Client: The target is a DUF5007 domain-containing protein from Porphyromonadaceae, possibly just one domain of it.

Target sequence: MKQFIIIIGICVVGLYGCHDMKIGYLKTDKAEYSPASMEVRRELNPYREPDRTILKTGADWASAEIGGVLGTNPIMYSLEGVRATDGGDAELFKEQVRVIGGGRVYFPSKDIKAPNGTYVLTIRVSNDSYTAVLKDVFTVVIKEK

My starting minibinder, 87 residues long: DEFIEMFLEILEEFLRYFRMFIRFRRRRRERGEEPSEEEEEEERELMQALQMLLDVMMNLLQQYGGDDEMIEMYEMLRELYRRYARQ

Predicted complex (target, then binder):
């Protein structure tokens, strides 16, 4: 009886000790997009890439994957915030922008509701145990041409 | 039928642009120097088009339920492109 209680007590202490243990890692000190910005153009030029491809396929504007993120998988990416300047509207922009796997930023090529302007994105990066917020890490410029 | 034709059209365009991308990088390597800002922009624009075409192929496969061979080909092309893009 006493031996079982001692064993159970050791197991409970071990379980409680593990509750706060973080496993894995997430390093973002060198995280960056290359290029660190993209243009979203309302009027597409059929003699320019990627405009010609967008015209043929209806594809979204898309960033490269973010580089310099190291950590234990799965690593998830989401939009933490948007700061709008030069006439932008952050709330309208947030309705249309998407951040998906690899940190790729997508924006529609049609029916652009957000006004022309400069939109600076803050990206949240997380895995099971860690979270990092990459402030002002990518810029989308919505323009006419 | 229509699905397969659409997919092959996108695939053909991807392969054409991928060939241009490889040729563009080979030309740079033959000159043995750092790229100009114009060359970097042209490469970036071509890479954007290549990624858009990959995205369209994936969307078509998901929407219409591509068979195992089509999916494997897509995965192989995506990986091959990623390997070249890292160079």
């Amino acid at each position: 009886m006493k031996q079982f209680i001692i064993i159970i007590g050791i197991c409970v202490v071990g379980l409680y000790g593990c509750h706060d243990m973080k496993i894995g890692y997430l390093k973002t000190d060198k995280a960056e997009y290359s290029p660190a910005s993209m243009e979203v153009r309302r009027e597409l030029n059929p003699y320019r890439e990627p405009d010609r491809t967008i015209l043929k396929t209806g594809a979204d504007w898309a960033s490269a994957e973010i580089g310099g993120v190291l950590g234990t998988n799965p690593i998830m990416y989401s939009l933490e915030g948007v700061r709008a300047t030069d006439g932008g509207d952050a709330e309208l922009f947030k309705e249309q922008v998407r951040v998906i796997g690899g940190g790729r930023v997508y924006f529609p090529s049609k029916d652009i509701k957000a006004p022309n302007g400069t939109y600076v994105l803050t990206i949240r990066v997380s895995n099971d145990s860690y979270t990092a917020v990459l402030k002002d890490v990518f810029t989308v410029v919505i323009k006419e041409k | 039928d229509e699905f397969i034709e659409m997919f092959l059209e996108i695939l053909e365009e991807f392969l054409r642009y991928f060939r241009m991308f490889i040729r563009f990088r080979r030309r740079r390597r033959e000159r043995g120097e750092e790229p100009s800002e114009e060359e970097e922009e042209e490469e970036r624009e071509l890479m954007q088009a290549l990624q858009m075409l990959l995205d369209v192929m994936m969307n078509l496969l998901q929407q219409y339920g591509g068979d195992d061979e089509m999916i494997e080909m897509y995965e192989m092309l995506r990986e091959l492109y990623r390997r070249y893009a890292r160079q």

What is the site like?

Consultant: It spans a helical stretch, strands and loops, and mixes charged and hydrophobic side chains. The starting design has no reliable placement on it. Every structure and binding effect discussed here is computed rather than measured.

Client: Should the binder substitution p.Leu53Tyr be considered a gain-of-binding variant?

Consultant: No, it is predicted to lose binding. Neither version of this helix 2 position gives a trustworthy complex, so contacts cannot explain why. The starting design remains the parent, the best design so far, on which the next step builds.

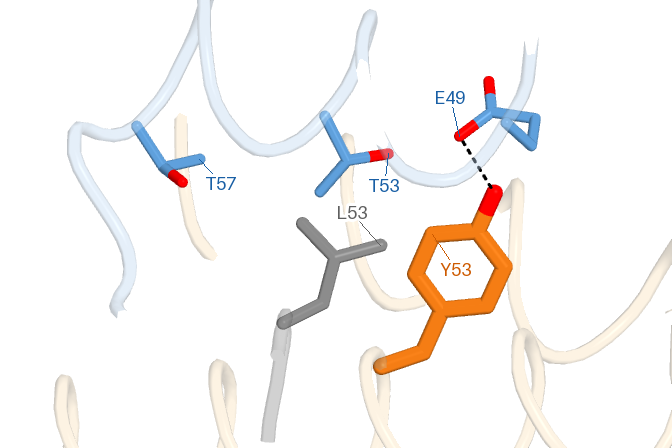
Binder p.Leu53Tyr, with the old side chain gray, the new one orange, and target Glu49, Thr53 and Thr57 blue. Here and below, any dashes link polar atoms that lie close in one sampled model; the discussion ignores those that don't recur across predictions.

Client: Claim: p.Asp55Ala and the parent bind about equally. True or false?

Consultant: False; the variant is predicted to bind far better, and becomes the parent. The binder now takes a definite position, with Ala55 in helix 2 against target Arg104. Aspartate might seem the natural partner for arginine, but I infer that this spot is too tight for a larger, charged group that must shed water.

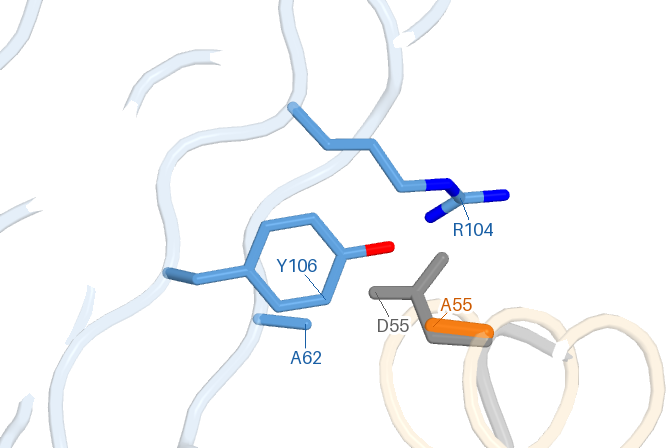
Binder p.Asp55Ala near target Ala62, Arg104 and Tyr106, with the old binder superimposed on the new pose.

Client: Does p.Met52Gln improve affinity?

Consultant: Yes, predicted affinity improves, and the new parent carries both Gln52 and Ala55. In helix 2, methionine lies against target Pro50, Ile54 and the loop from Ala59 to Ala62. Glutamine keeps most of that packing and adds hydrogen bonds to the backbone of target Asp60 and Ala62. Its amide probably satisfies polar loop atoms that methionine can only cover.

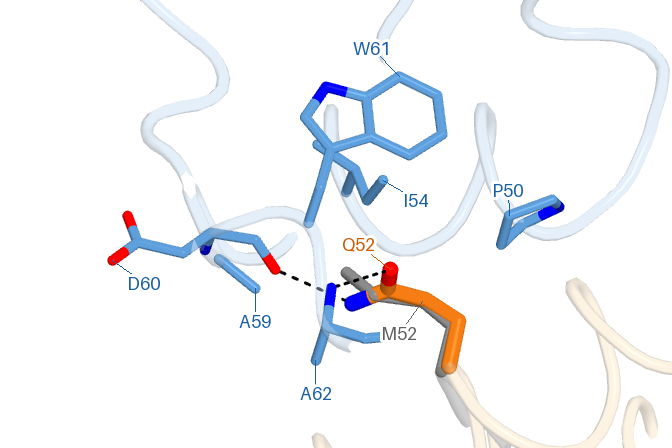
Binder p.Met52Gln among target Pro50, Ile54, Ala59, Asp60, Trp61 and Ala62.

Client: Is p.Ala85Lys a gain-of-binding variant?

Consultant: No, it is predicted to be neutral, so the parent stays. Alanine in helix 3 makes no lasting contact, while lysine reaches target Ser34 and hydrogen-bonds to its backbone. Restraining such a flexible side chain may cost what the bond gains.

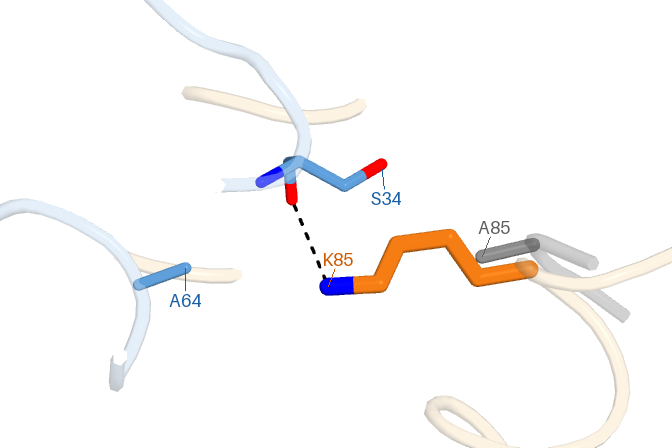
Binder p.Ala85Lys with target Ser34 and Ala64.

Client: True or false: p.Val56Ile binds about as well as the parent?

Consultant: True, as modelled. Both residues touch target Thr53 from helix 2. Isoleucine also reaches target Ala59, but binder Ala49 loses contact with target Glu49, perhaps an even trade. Valine stays.

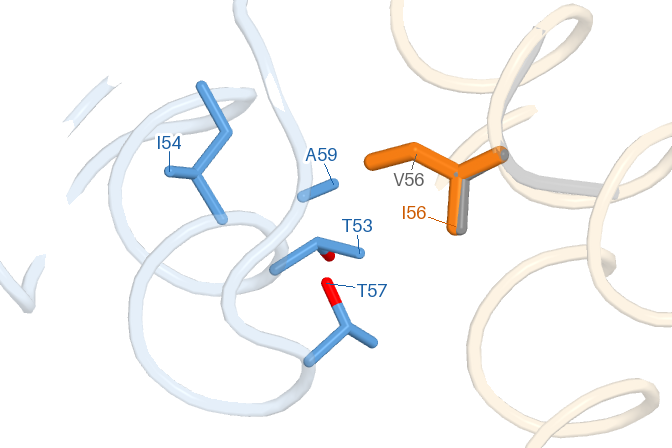
Binder p.Val56Ile with target Thr53, Ile54, Thr57 and Ala59.

Client: Can you tell me whether p.Met76Glu improves affinity?

Consultant: Computed affinity is steady. Neither residue at this helix 3 position engages the target consistently, so the added charge has no evident partner there.

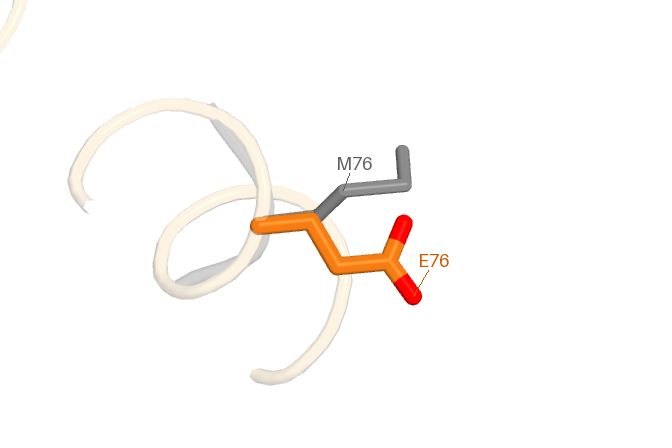
Binder p.Met76Glu, with no target residue near enough to draw.

Client: Does p.Phe3Val count as a gain of binding?

Consultant: No, the prediction is neutral. This helix 1 position has no stable target contact before or after, so removing the ring apparently costs the interface nothing.

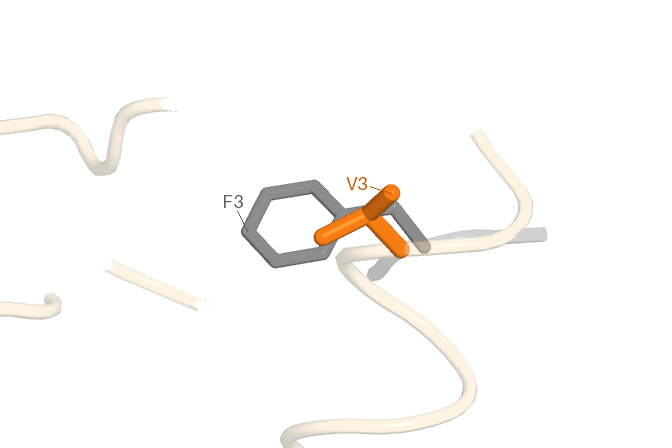
Binder p.Phe3Val, with no target residue in drawing range.

Client: Claim: p.Met47Phe and the parent bind about equally. True or false?

Consultant: False; predicted binding is far worse. Met47 in helix 2 rests on target Ser34 and Pro35, whereas phenylalanine keeps only Pro35. Other contacts shift too: binder Gln48 loses its hydrogen bond to the backbone of target Glu39, and binder Ala49 leaves target Glu49. Binder Gln51 and Val56 pick up target Ser63 and Thr57, respectively. The rigid ring may push the helix into a poorer seat.

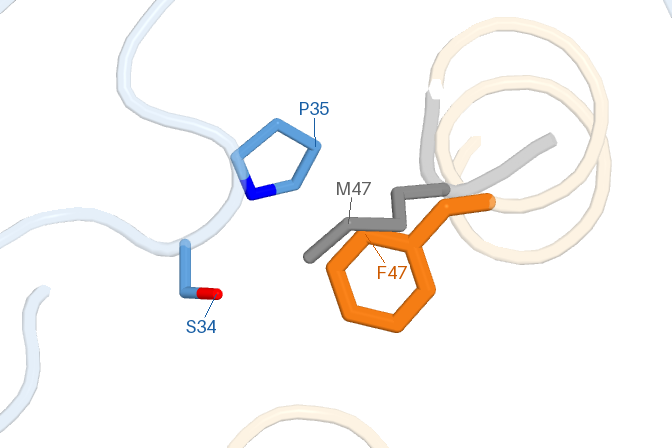
Binder p.Met47Phe beside target Ser34 and Pro35.

Client: Does p.Met47Leu improve affinity?

Consultant: No, predicted affinity holds steady, and methionine stays. Leucine also keeps only target Pro35, while binder Gln51 gains contact with target Ser63 and loses its backbone hydrogen bond to target Arg104. Losing Ser34 thus seems tolerable, which points to bulk or shape as phenylalanine's problem.

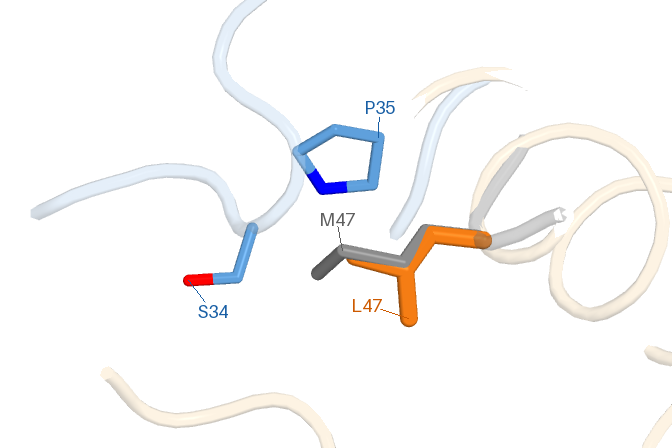
Binder p.Met47Leu beside target Ser34 and Pro35.

Client: Should p.Glu41Tyr be considered a gain of binding?

Consultant: No, modelled binding is neutral. Glu41 in helix 2 sits near target Glu39, another negative charge. Tyrosine replaces that pairing with packing and a hydrogen bond. It looks favorable, so the contacts leave the lack of benefit unexplained.

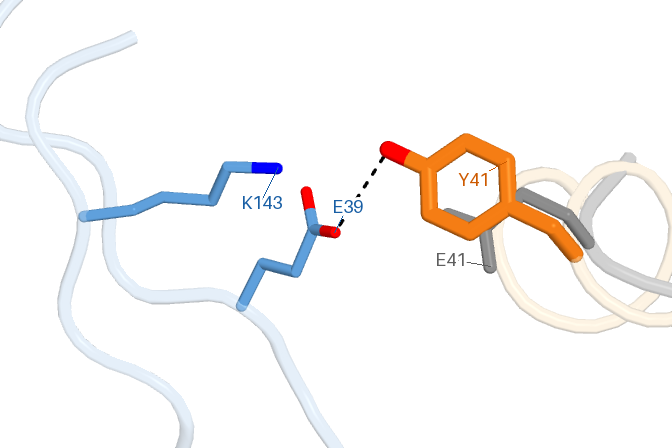
Binder p.Glu41Tyr with target Glu39 and Lys143.

Client: For this step, the claim is that p.Ala55Arg binds like the parent. Is it true?

Consultant: It is false; the variant is expected to bind far worse. Alanine fits against target Arg104, but with arginine the binder has no dependable placement. Charge repulsion may contribute, yet negatively charged aspartate also does poorly here. A need for a small, uncharged residue would fit both.

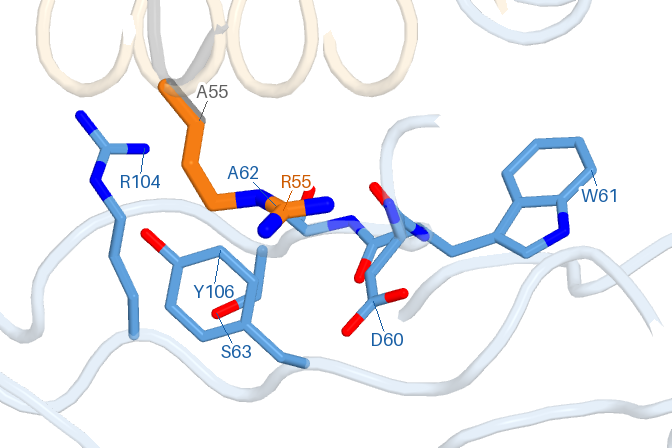
Binder p.Ala55Arg overlaid on the parent's pose, with target Asp60 to Ser63, Arg104 and Tyr106.

Client: Would p.Glu41Leu raise affinity?

Consultant: No, computed affinity is about the same. Leucine removes the like charge near target Glu39 and makes no persistent contact. Together with tyrosine, it suggests that this repulsion matters little, and Glu41 stays.

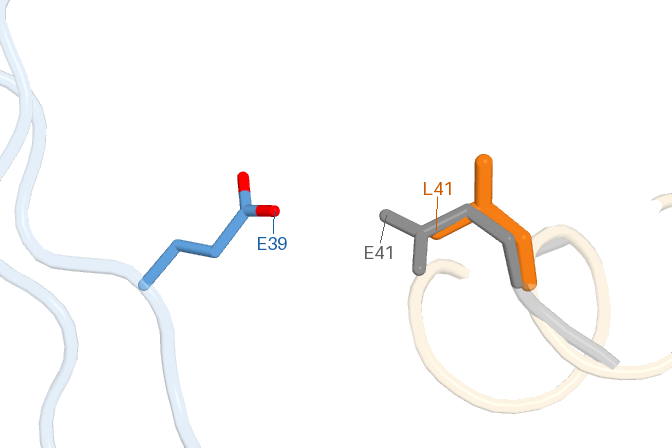
Binder p.Glu41Leu with target Glu39.

Client: Is p.Glu9Pro a gain-of-binding variant?

Consultant: No, it loses predicted binding. Glu9 in helix 1 forms salt bridges with target Arg52 and Lys56. Proline loses both, although binder Glu13 takes up Arg52. Proline also lacks the backbone hydrogen that helices rely on, so lost contacts and helix strain could each contribute.

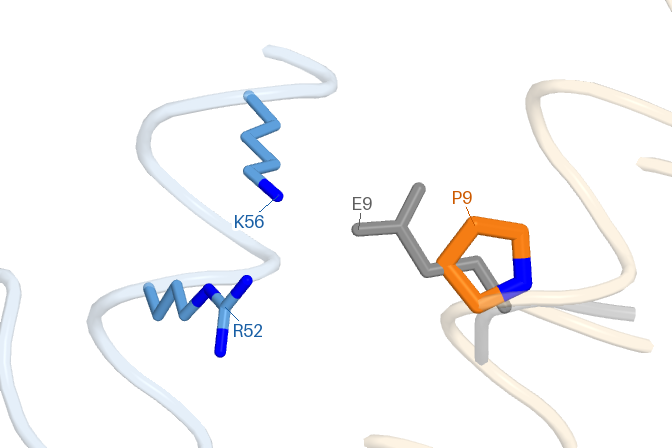
Binder p.Glu9Pro with target Arg52 and Lys56.

Client: True or false: p.Tyr17Asn and the parent bind about equally?

Consultant: False; the variant is modelled as far worse. Tyr17 in helix 1 lies against target Glu49 and hydrogen-bonds to its backbone. With asparagine, no convincing complex emerges. It is probably too short to replace either the ring or its hydroxyl.

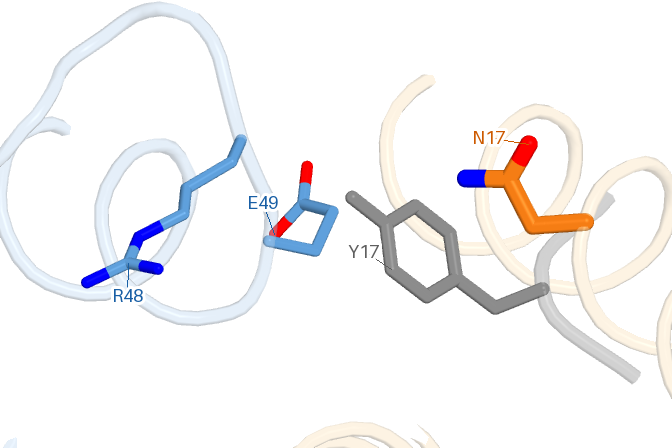
Binder p.Tyr17Asn overlaid on the parent's pose, with target Arg48 and Glu49.

Client: Does p.Glu9Tyr improve affinity?

Consultant: No, expected affinity is steady, and glutamate stays. Tyrosine trades the salt bridges for hydrogen bonds to target Glu49 and Arg52 and packing against target Lys56, which binder Met6 now touches too. Binder Ala49 shifts from target Glu49 to Pro50. The charge seems replaceable when other contacts compensate.

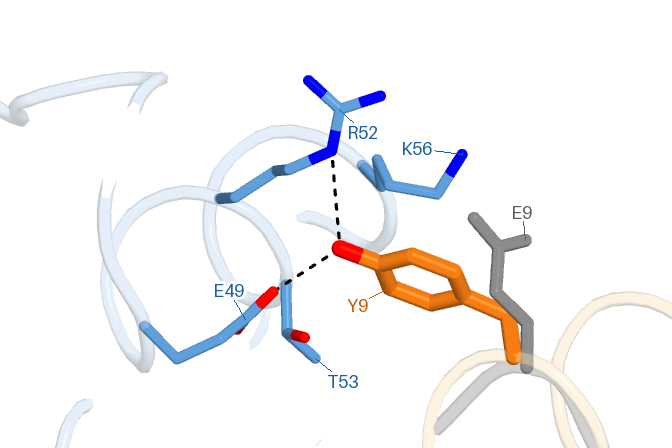
Binder p.Glu9Tyr with target Glu49, Arg52, Thr53 and Lys56.

Client: Does p.Leu61Met gain binding?

Consultant: No, it is neutral in the predictions. One hydrophobic residue replaces another in helix 2, and neither holds a contact with the target.

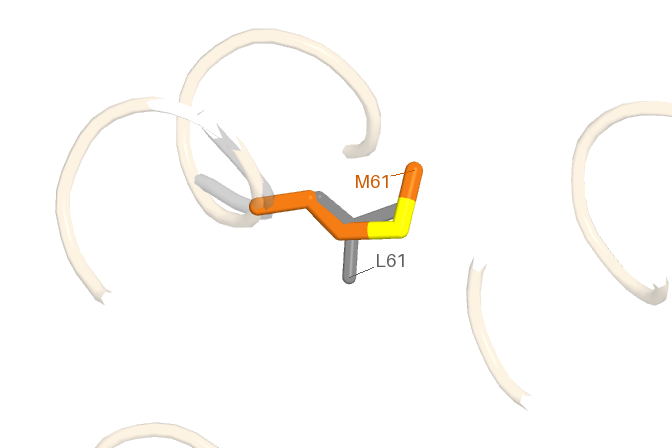
Binder p.Leu61Met, with no target residue close enough to show.

Client: Claim: p.Ala49Val matches the parent in binding. True or false?

Consultant: True, they are predicted to bind about equally. Both residues touch target Glu49 from helix 2. Binder Val56 gains target Thr57, while target Glu49 loses its packing with binder Glu13 and its hydrogen bond from binder Tyr17. That hints that the tyrosine's ring matters more than its bond. Alanine stays.

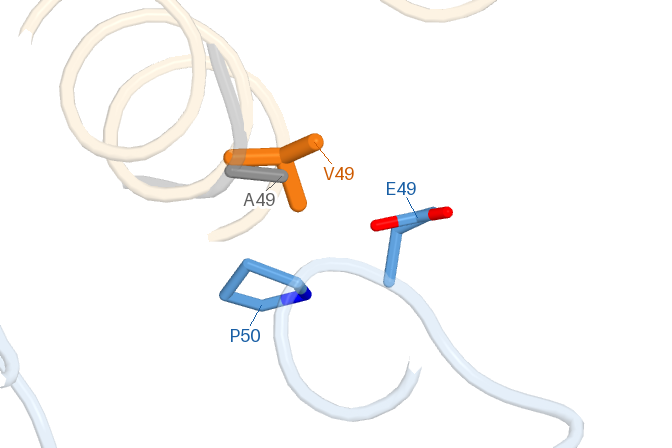
Binder p.Ala49Val with target Glu49 and Pro50.

Client: Can you say whether p.Arg82Ala improves affinity?

Consultant: Modelled affinity is steady, although helix 3 loses a salt bridge to target Glu65. Binder Arg78 also pairs with Glu65 in the parent, which may make Arg82 dispensable.

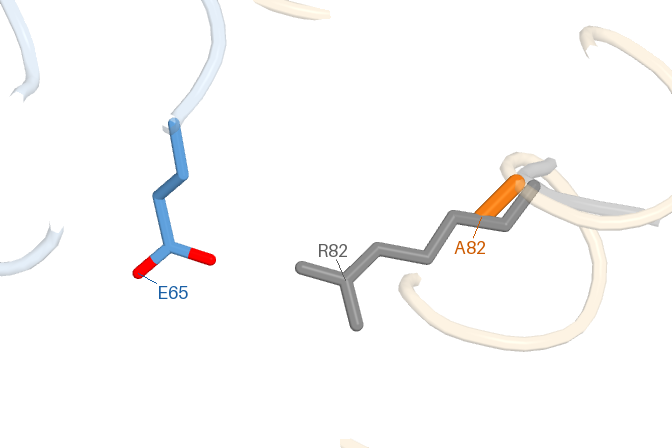
Binder p.Arg82Ala with target Glu65.

Client: Should p.Arg44Lys be considered a gain of binding?

Consultant: No, predicted binding is neutral. Both residues merely graze target Pro35 and Ser37 from helix 2, and the positive charge is preserved. The parent stays.

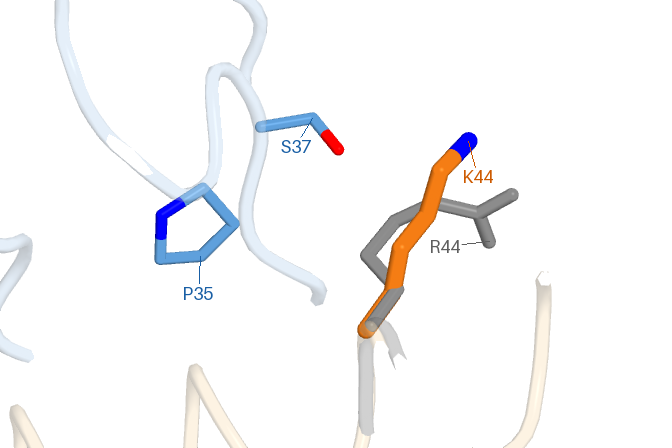
Binder p.Arg44Lys with target Pro35 and Ser37.

Client: Which design is best overall?

Consultant: The one carrying just p.Asp55Ala and p.Met52Gln. It is predicted to bind far better than the start, with a confidently modelled interface.

Its sequence: DEFIEMFLEILEEFLRYFRMFIRFRRRRRERGEEPSEEEEEEERELMQALQQLLAVMMNLLQQYGGDDEMIEMYEMLRELYRRYARQ

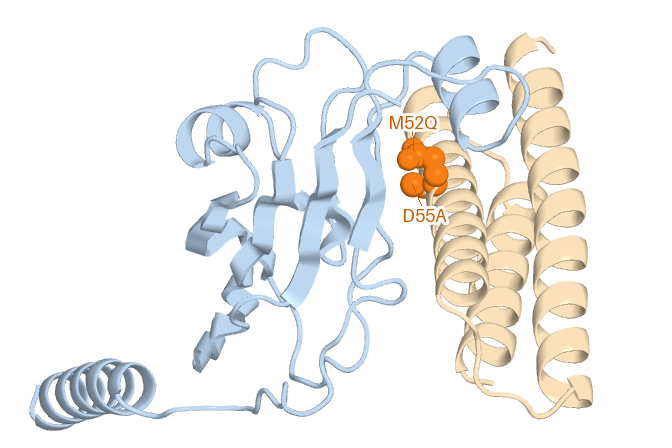
The final complex, with the target pale blue, the binder pale orange, and the side chains from p.Met52Gln and p.Asp55Ala as orange spheres.

Client: What does this target want from a binder?

Consultant: The predictions favor an interface centered on helix 2. Binder position 55 suits a small, uncharged residue against target Arg104. Position 52 suits glutamine, which both packs and bonds to the target backbone at Asp60 and Ala62. Position 47 takes methionine or leucine against target Pro35. Binder Gln48 and Gln51 add hydrogen bonds, though no step tests them directly.

In helix 1, they favor Tyr17 against target Glu49, and glutamate or tyrosine at position 9 to reach target Arg52 and Lys56. Extra contacts from binder positions 41 and 85 bring no clear predicted gain. The choices they disfavor are aspartate or arginine at 55, phenylalanine at 47, asparagine at 17, proline at 9 and, at least in the starting design, tyrosine at 53.